# Reading a nanobody interface with B9 domain-containing protein 1

The target is the C2 B9-type domain of B9 domain-containing protein 1 from Xenopus laevis.

Target sequence: FLLNVSGQIESAEFPEFDDLYCKYSFVYGHDWAPTSGIEEGISQITSKSQGGKQTLVWNFPVEITFKSTNPYGWPQIVISVYGPDVFGNDVVRGYGAVHLPFTPGRHTRTIPMFVPESS

Starting nanobody, numbered sequentially along the chain: EVQLVESGGGLVQPGGSLTLSCAASGFTFSDSNMAWYRQAPGKKRELVAGILIEGYTFYMDSVKGRFTISRDNAKNSVYLQMNSLRAEDTAVYYCAAIDVSNDNKEYWGQGTLVTVSS

Predicted complex (target, then binder):
Amino acid sequence: FLLNVSGQIESAEFPEFDDLYCKYSFVYGHDWAPTSGIEEGISQITSKSQGGKQTLVWNFPVEITFKSTNPYGWPQIVISVYGPDVFGNDVVRGYGAVHLPFTPGRHTRTIPMFVPESS
Amino acid sequence: EVQLVESGGGLVQPGGSLTLSCAASGFTFSDSNMAWYRQAPGKKRELVAGILIEGYTFYMDSVKGRFTISRDNAKNSVYLQMNSLRAEDTAVYYCAAIDVSNDNKEYWGQGTLVTVSS
Repeated sequence: FLLNVSGQIESAEFPEFDDLYCKYSFVYGHDWAPTSGIEEGISQITSKSQGGKQTLVWNFPVEITFKSTNPYGWPQIVISVYGPDVFGNDVVRGYGAVHLPFTPGRHTRTIPMFVPESS
Repeated sequence: EVQLVESGGGLVQPGGSLTLSCAASGFTFSDSNMAWYRQAPGKKRELVAGILIEGYTFYMDSVKGRFTISRDNAKNSVYLQMNSLRAEDTAVYYCAAIDVSNDNKEYWGQGTLVTVSS
């Protein structure tokens, strides 16, 4: 069985932060193997637009194909988000993951993040 | 009813070790991303470590190399092995979950107190 995924890491919302980039990678069960595409990537830094919008837009491409003989261990995309602290050092701002779509077609997913400071 | 129940907290001397456990029920644990947070008195709750569905782990810099997170899907449990404990590790430790199979719902435990003191 083949799972071919083509899409993008579109945008993020981090109300308190700007100038963010993301990294992605995949995790998958023992019976899964990538056959083509890119297994990890690092986006460009993006900033919030003028006019009060709080969305950070990357539109960063993701393309990968997996093979497997069973559905256990279905691949997840793992995303980490980074940006500068008050001293200018890059620090992590969030970690999250979701399964790649289980069904054919166009999908949009919101990935909730574990963030370093939670209230 | 969803429950996350932490245990294993207690008093320990600096340089000592503790293992925290979090037992989960009422949701699909095997489809959940798990994390430990901690909160010291007068401070914001902060992330410590996390473990994703297929075992990907991440750690905040303050605990990297000293703490190890793990999970056992057969027991619906997540663990935090804490070694080389320091006074600044004193906090209430919370288990947190994001259930990816159920609309990414967030669940929190009640916490377990860890005190590192001579």

All structures and outcomes described here are computed predictions, and none has been measured.

## The binder around the target's Phe114 and His99

The first variant puts glutamate in place of the binder's Ala35 and leucine in place of its Ala96, and is expected to reduce affinity greatly. In the starting design, Ala35 rests against the target's Phe114 and Ala96 grazes it. After the mutations, the binder has no reliably predicted position. There may be too little room for larger side chains, or a cost to burying charge, but neither mutation can be blamed alone. The starting design remains the running best.

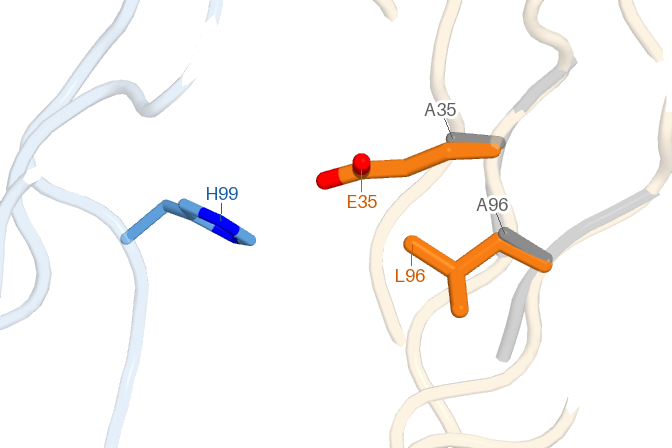
Glutamate in place of Ala35 and leucine in place of Ala96, with the old binder overlaid on the new pose, old side chains in gray, new ones in orange and the target's His99 in blue. In every panel, a dashed line is a polar contact in that particular model; a bond that most other predictions lack is treated as absent in the text.

Leucine in place of Val100, in CDR3, is expected to enhance affinity. Valine only skims the target's Ala97, Val98 and His99, whereas leucine settles against Val98. One extra carbon probably gives this hydrophobic side chain the reach to meet a hydrophobic partner. This variant becomes the running best.

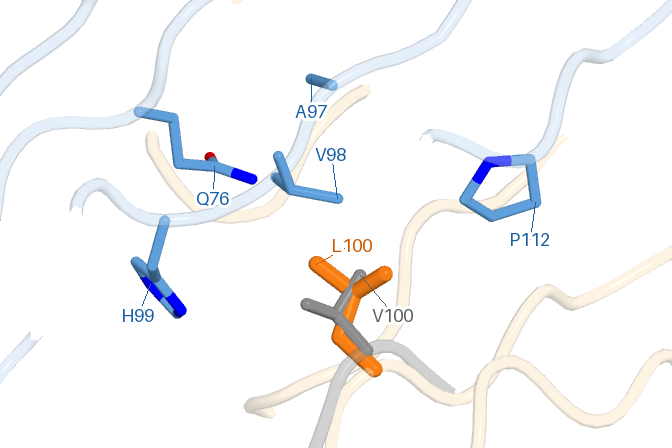
Leucine in place of Val100, with the target's Gln76, Ala97, Val98, His99 and Pro112.

Combining leucine in place of Ile53 in CDR2 with glycine in place of Asn104 in CDR3 is expected to enhance affinity. Ile53 lies against the target's Gln76; leucine keeps that contact, adds a hydrogen bond from its own backbone and reaches the target's His99. Glycine gives up a hydrogen bond to the backbone of the target's Thr110 and most of the contact with Pro112, while the binder's Ile98 gains the target's Met113. A better fit in CDR2 or a more flexible CDR3 could be responsible. Both mutations are carried forward.

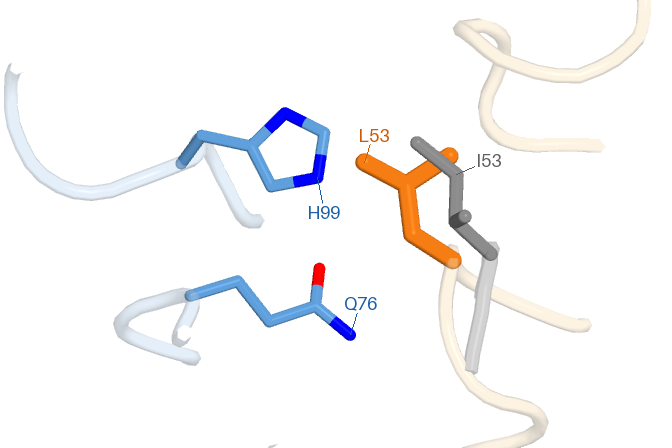
Leucine in place of Ile53, with the target's Gln76 and His99.

With alanine in place of Lys105, in CDR3, predicted affinity is essentially unchanged. Neither side chain makes a lasting contact with the target, which suggests that this charge contributes little. The binder's Leu53 picks up the target's Val98 to no evident benefit, and the running best keeps its lysine.

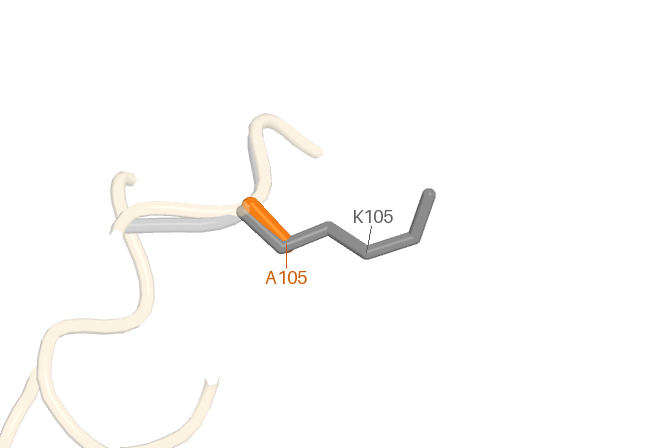
Alanine in place of Lys105, with no target residue near enough to be drawn.

Tryptophan in place of Ala96, at the base of CDR3, is expected to reduce affinity sharply. The large ring presses on the target's Phe114, which alanine hardly reaches, and the binder's Glu54 gains a hydrogen bond to the target's His99. However, framework residues Tyr37 and Leu47 both lose Phe114, and framework Met60 loses the target's Val92. The ring seems to make its contact by displacing others, so Ala96 stays.

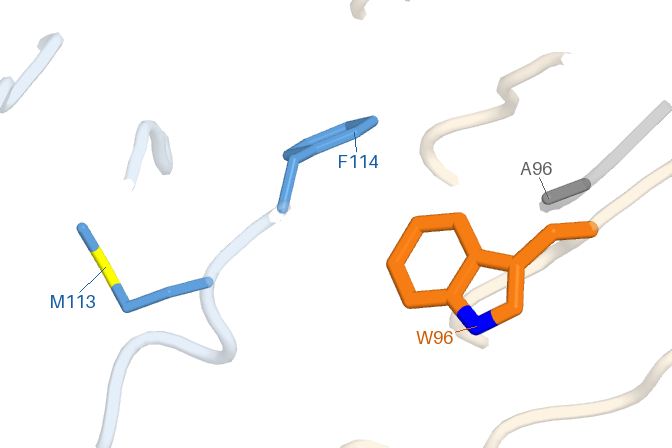
Tryptophan in place of Ala96, with the target's Met113 and Phe114.

## CDR1 and CDR2 against the target's strands

Glutamine in place of the binder's Leu53 is expected to reduce affinity by a wide margin. Leucine fits against the target's Gln76 and His99, while glutamine only brushes them. The binder's Glu54 forms hydrogen bonds to both, but more distant bonds disappear: binder Asn33 to target Ala97, and binder Arg45 to target Ser118. Leucine's nonpolar bulk may help seat the whole binder, and it is retained.

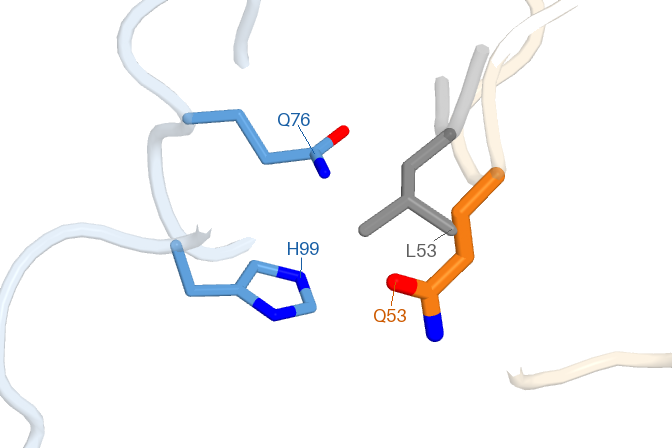
Glutamine in place of Leu53, with the target's Gln76 and His99.

In CDR1, tyrosine in place of Asn33 is expected to reduce affinity greatly. Asparagine touches the target's Phe114 and hydrogen-bonds to the backbone of its Ala97. Tyrosine does both, also lying against the target's Gly96 and Ala97 and bonding to the backbone of Pro112. Elsewhere, alongside some gains, the binder's Leu47, Met60 and Leu100 lose the target's Phe114, Val92 and Val98, respectively. The local contacts do not explain the result, though the ring may disturb hydrophobic packing farther away. Asn33 stays.

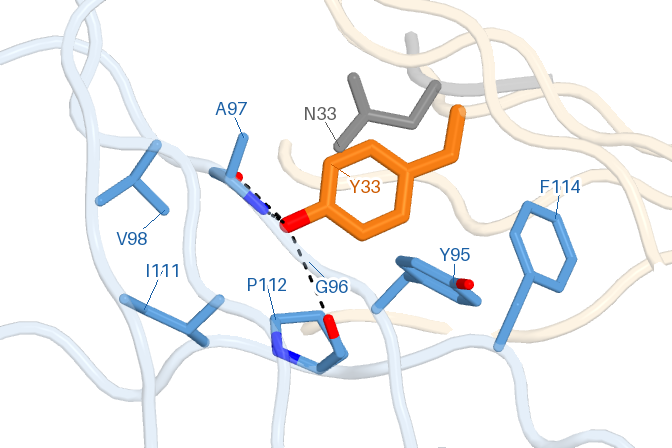
Tyrosine in place of Asn33, with target residues including Gly96, Ala97, Pro112 and Phe114.

A variant with tyrosine in place of Phe58 in CDR2 and asparagine in place of Ile98 in CDR3 is expected to reduce affinity severely. In the running best, the phenylalanine meets the target's Tyr95 and Phe114, and the isoleucine covers its Pro112, Met113 and Phe114. The variant yields no dependable binding arrangement. Both mutations bring polar groups to a largely hydrophobic surface, a plausible cause, though their shares are unknown. Neither is kept.

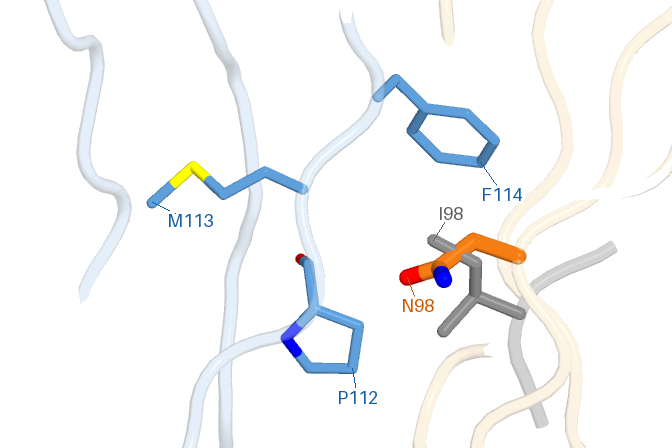
Asparagine in place of Ile98, with the target's Pro112, Met113 and Phe114.

Serine in place of Leu53 and leucine in place of Phe58, both in CDR2, are together expected to reduce affinity greatly. Serine hydrogen-bonds to the target's Gln76 but no longer packs against it or His99. Leucine at 58 holds the target's Tyr95 and lets go of Phe114. Each side chain is smaller than the one it replaces, so thinner packing at either site could account for the loss. The running best is unchanged.

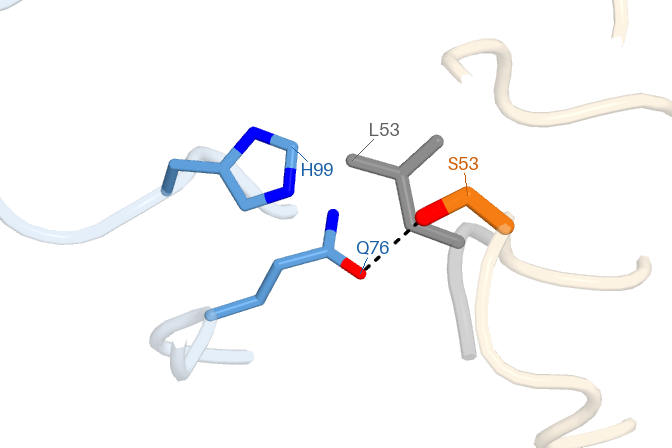
Serine in place of Leu53, with the target's Gln76 and His99.

## CDR1 beside the target's Phe114

Leucine in place of the binder's Met34 is expected to leave affinity about the same. Both residues make only glancing contact with the target's Phe114, and in nanobodies this side chain usually points into the core. The binder's Leu53 and Leu100 lose the target's His99 and Val98, respectively, without apparent cost. Met34 is kept.

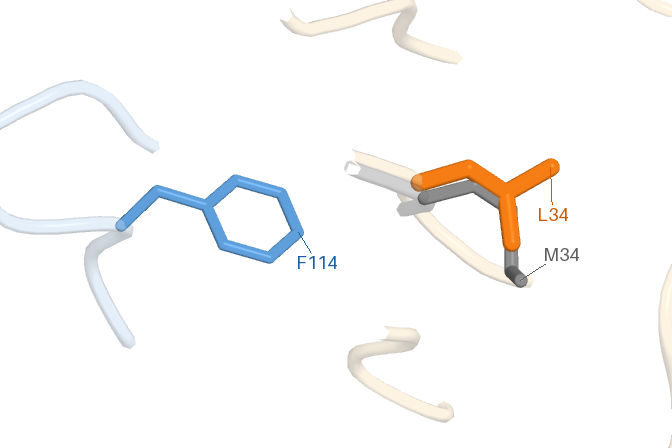
Leucine in place of Met34, with the target's Phe114.

One position along, tryptophan in place of Ala35 is expected to reduce affinity drastically. Alanine sits directly against the target's Phe114, and with tryptophan the complex can no longer be predicted with confidence. The likely reading is that there is room for little more than a methyl group, which also fits the earlier variant carrying glutamate here. The running best retains alanine.

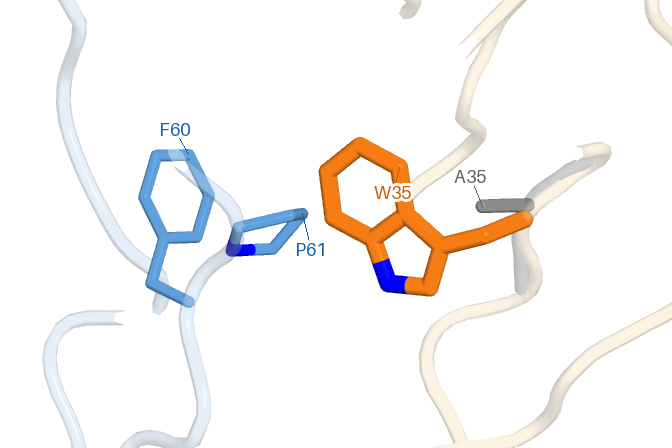
Tryptophan in place of Ala35, with the old binder overlaid on the new pose and the target's Phe60 and Pro61 drawn.

## CDR2 beside the target's Val27

Proline in place of the binder's Glu54 makes little difference to predicted affinity. Glutamate lies against the target's Val27 and Gly73, whereas proline has no persistent partner. The binder's Leu52 and Tyr56 both gain contact with the target's Tyr95. Those gains may offset the loss, or glutamate may contribute little to begin with. Proline is not carried forward.

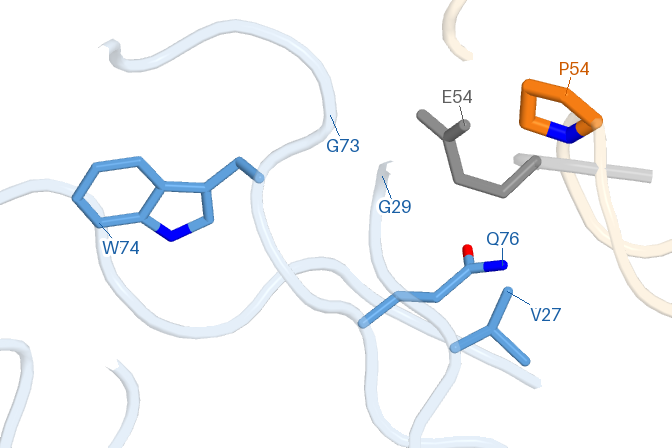
Proline in place of Glu54, with target residues including Val27, Gly73 and Gln76.

At the same position, valine in place of Glu54 is expected to enhance affinity. Valine keeps the target's Val27 and trades Gly73 for Gln76, which it both touches and hydrogen-bonds through its own backbone. Next door, the binder's Leu53 gains the target's Val98. A compact nonpolar side chain probably suits Val27 better than a charged one, and the proline variant suggests that removing the charge is not enough without contact. This variant becomes the running best.

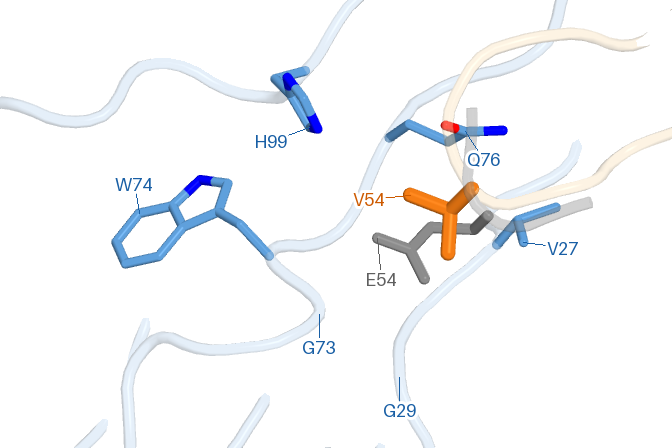
Valine in place of Glu54, with target residues including Val27, Gly73, Gln76 and His99.

## The CDRs around the target's Pro112 to Phe114

Isoleucine in place of the binder's Phe58, paired with asparagine in place of its Ile98, is expected to reduce affinity greatly. Position 58 keeps the target's Tyr95 but loses Phe114, and position 98 keeps the target's Pro112 and Phe114 but loses Met113. The binder's Leu52 also comes away from the target's Gly96 and Phe114. The hydrophobic enclosure of Phe114 appears to loosen, although the two mutations cannot be judged separately. Both are dropped.

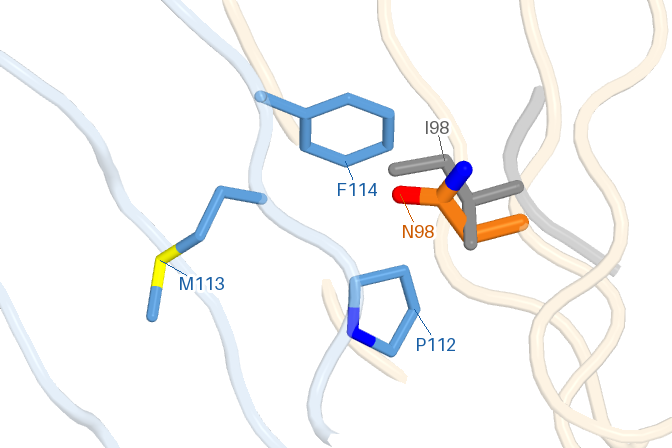
Asparagine in place of Ile98, shown beside the target's Pro112, Met113 and Phe114.

Two CDR1 mutations, tyrosine in place of Asp31 and tryptophan in place of Asn33, are expected to reduce affinity steeply. Asp31 scarcely reaches the target's His99, while Asn33 bonds to the backbone of the target's Ala97 and touches Phe114. The variant's placement is too uncertain to give new contacts. Crowding at 33 would agree with the earlier tyrosine there, but position 31 may contribute too. The running best stands.

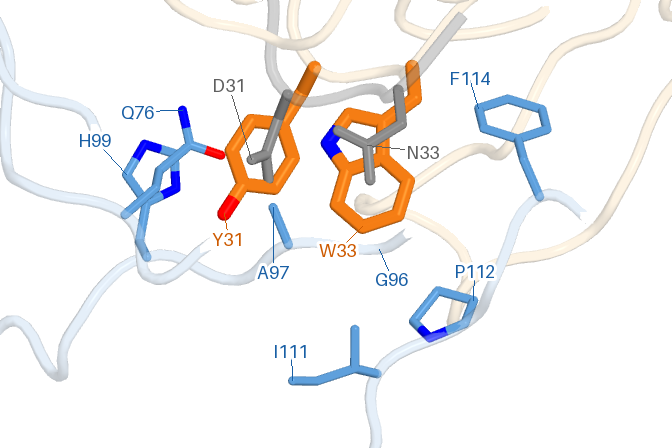
Tyrosine in place of Asp31 and tryptophan in place of Asn33, with target residues including Ala97, His99 and Phe114.

With valine in place of the binder's Ile98, affinity is expected to hold roughly steady. The shorter side chain still meets the target's Pro112 and Phe114 but misses Met113, so that contact seems dispensable. Asparagine reaches the same two residues in the variant with isoleucine at 58, which suggests that the loss there comes from polarity, from removing Phe58, or from both. Ile98 stays.

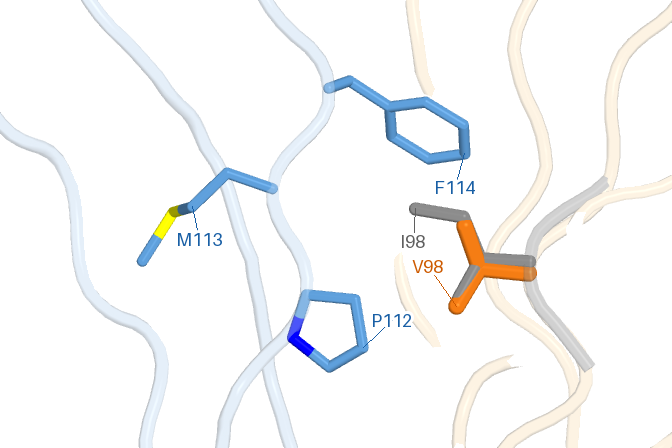
Valine in place of Ile98, with the target's Pro112, Met113 and Phe114.

Glutamate in place of Met34 in CDR1, together with phenylalanine in place of Leu100 in CDR3, is expected to reduce affinity slightly. Position 34 still only grazes the target's Phe114. Phenylalanine keeps leucine's contact with the target's Val98 but loses the one with Pro112. The small cost could reflect a less adaptable ring or a charge near the binder's core, and neither mutation is adopted.

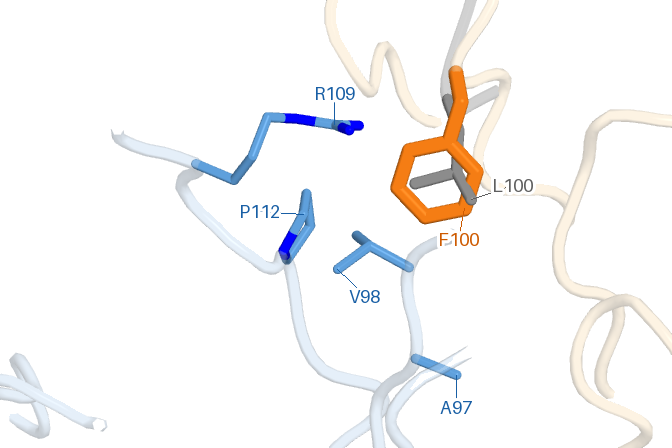
Phenylalanine in place of Leu100, with the target's Ala97, Val98, Arg109 and Pro112.

## The whole interface

The best design overall carries leucine in place of Ile53, valine in place of Glu54, leucine in place of Val100 and glycine in place of Asn104. Together they are expected to enhance affinity greatly over the start, and the interface is predicted with confidence.

Final sequence: EVQLVESGGGLVQPGGSLTLSCAASGFTFSDSNMAWYRQAPGKKRELVAGILLVGYTFYMDSVKGRFTISRDNAKNSVYLQMNSLRAEDTAVYYCAAIDLSNDGKEYWGQGTLVTVSS

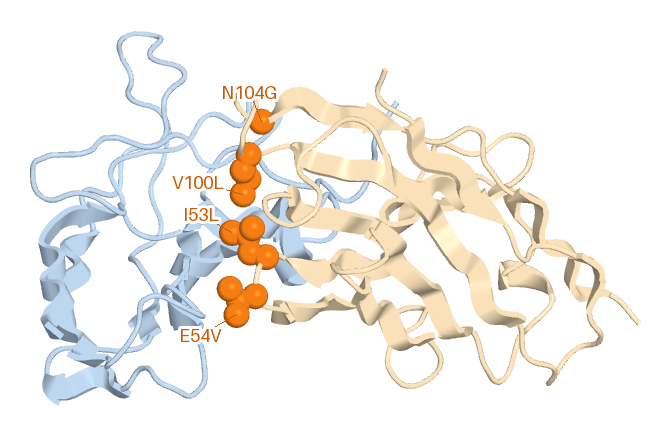
The whole final complex, with the target in pale blue, the binder in pale orange and the side chains that differ from the start as orange spheres.

The predictions favor a binder that surrounds the target's Phe114, here with Asn33, Ala35, Tyr37, Leu47, Leu52, Phe58 and Ile98. Framework residues Tyr37, Leu47 and Arg45 also hydrogen-bond to the target's backbone at Val115, Pro116 and Ser118. Around this center, the favored binder has a small hydrogen-bonding side chain at 33, alanine at 35 and 96, and isoleucine or valine at 98. Phenylalanine appears preferable at 58, though that evidence comes only from paired mutations.

Toward the edges, the predictions favor moderately sized aliphatic side chains: leucine at 53 against the target's Gln76 and His99, valine at 54 against its Val27 and Gln76, and leucine at 100 against its Val98 and Pro112. They argue against bulky residues at binder positions 33, 35 and 96, against polar ones at 53 and possibly 98, and against new contacts that come at the expense of the packing around the target's Phe114.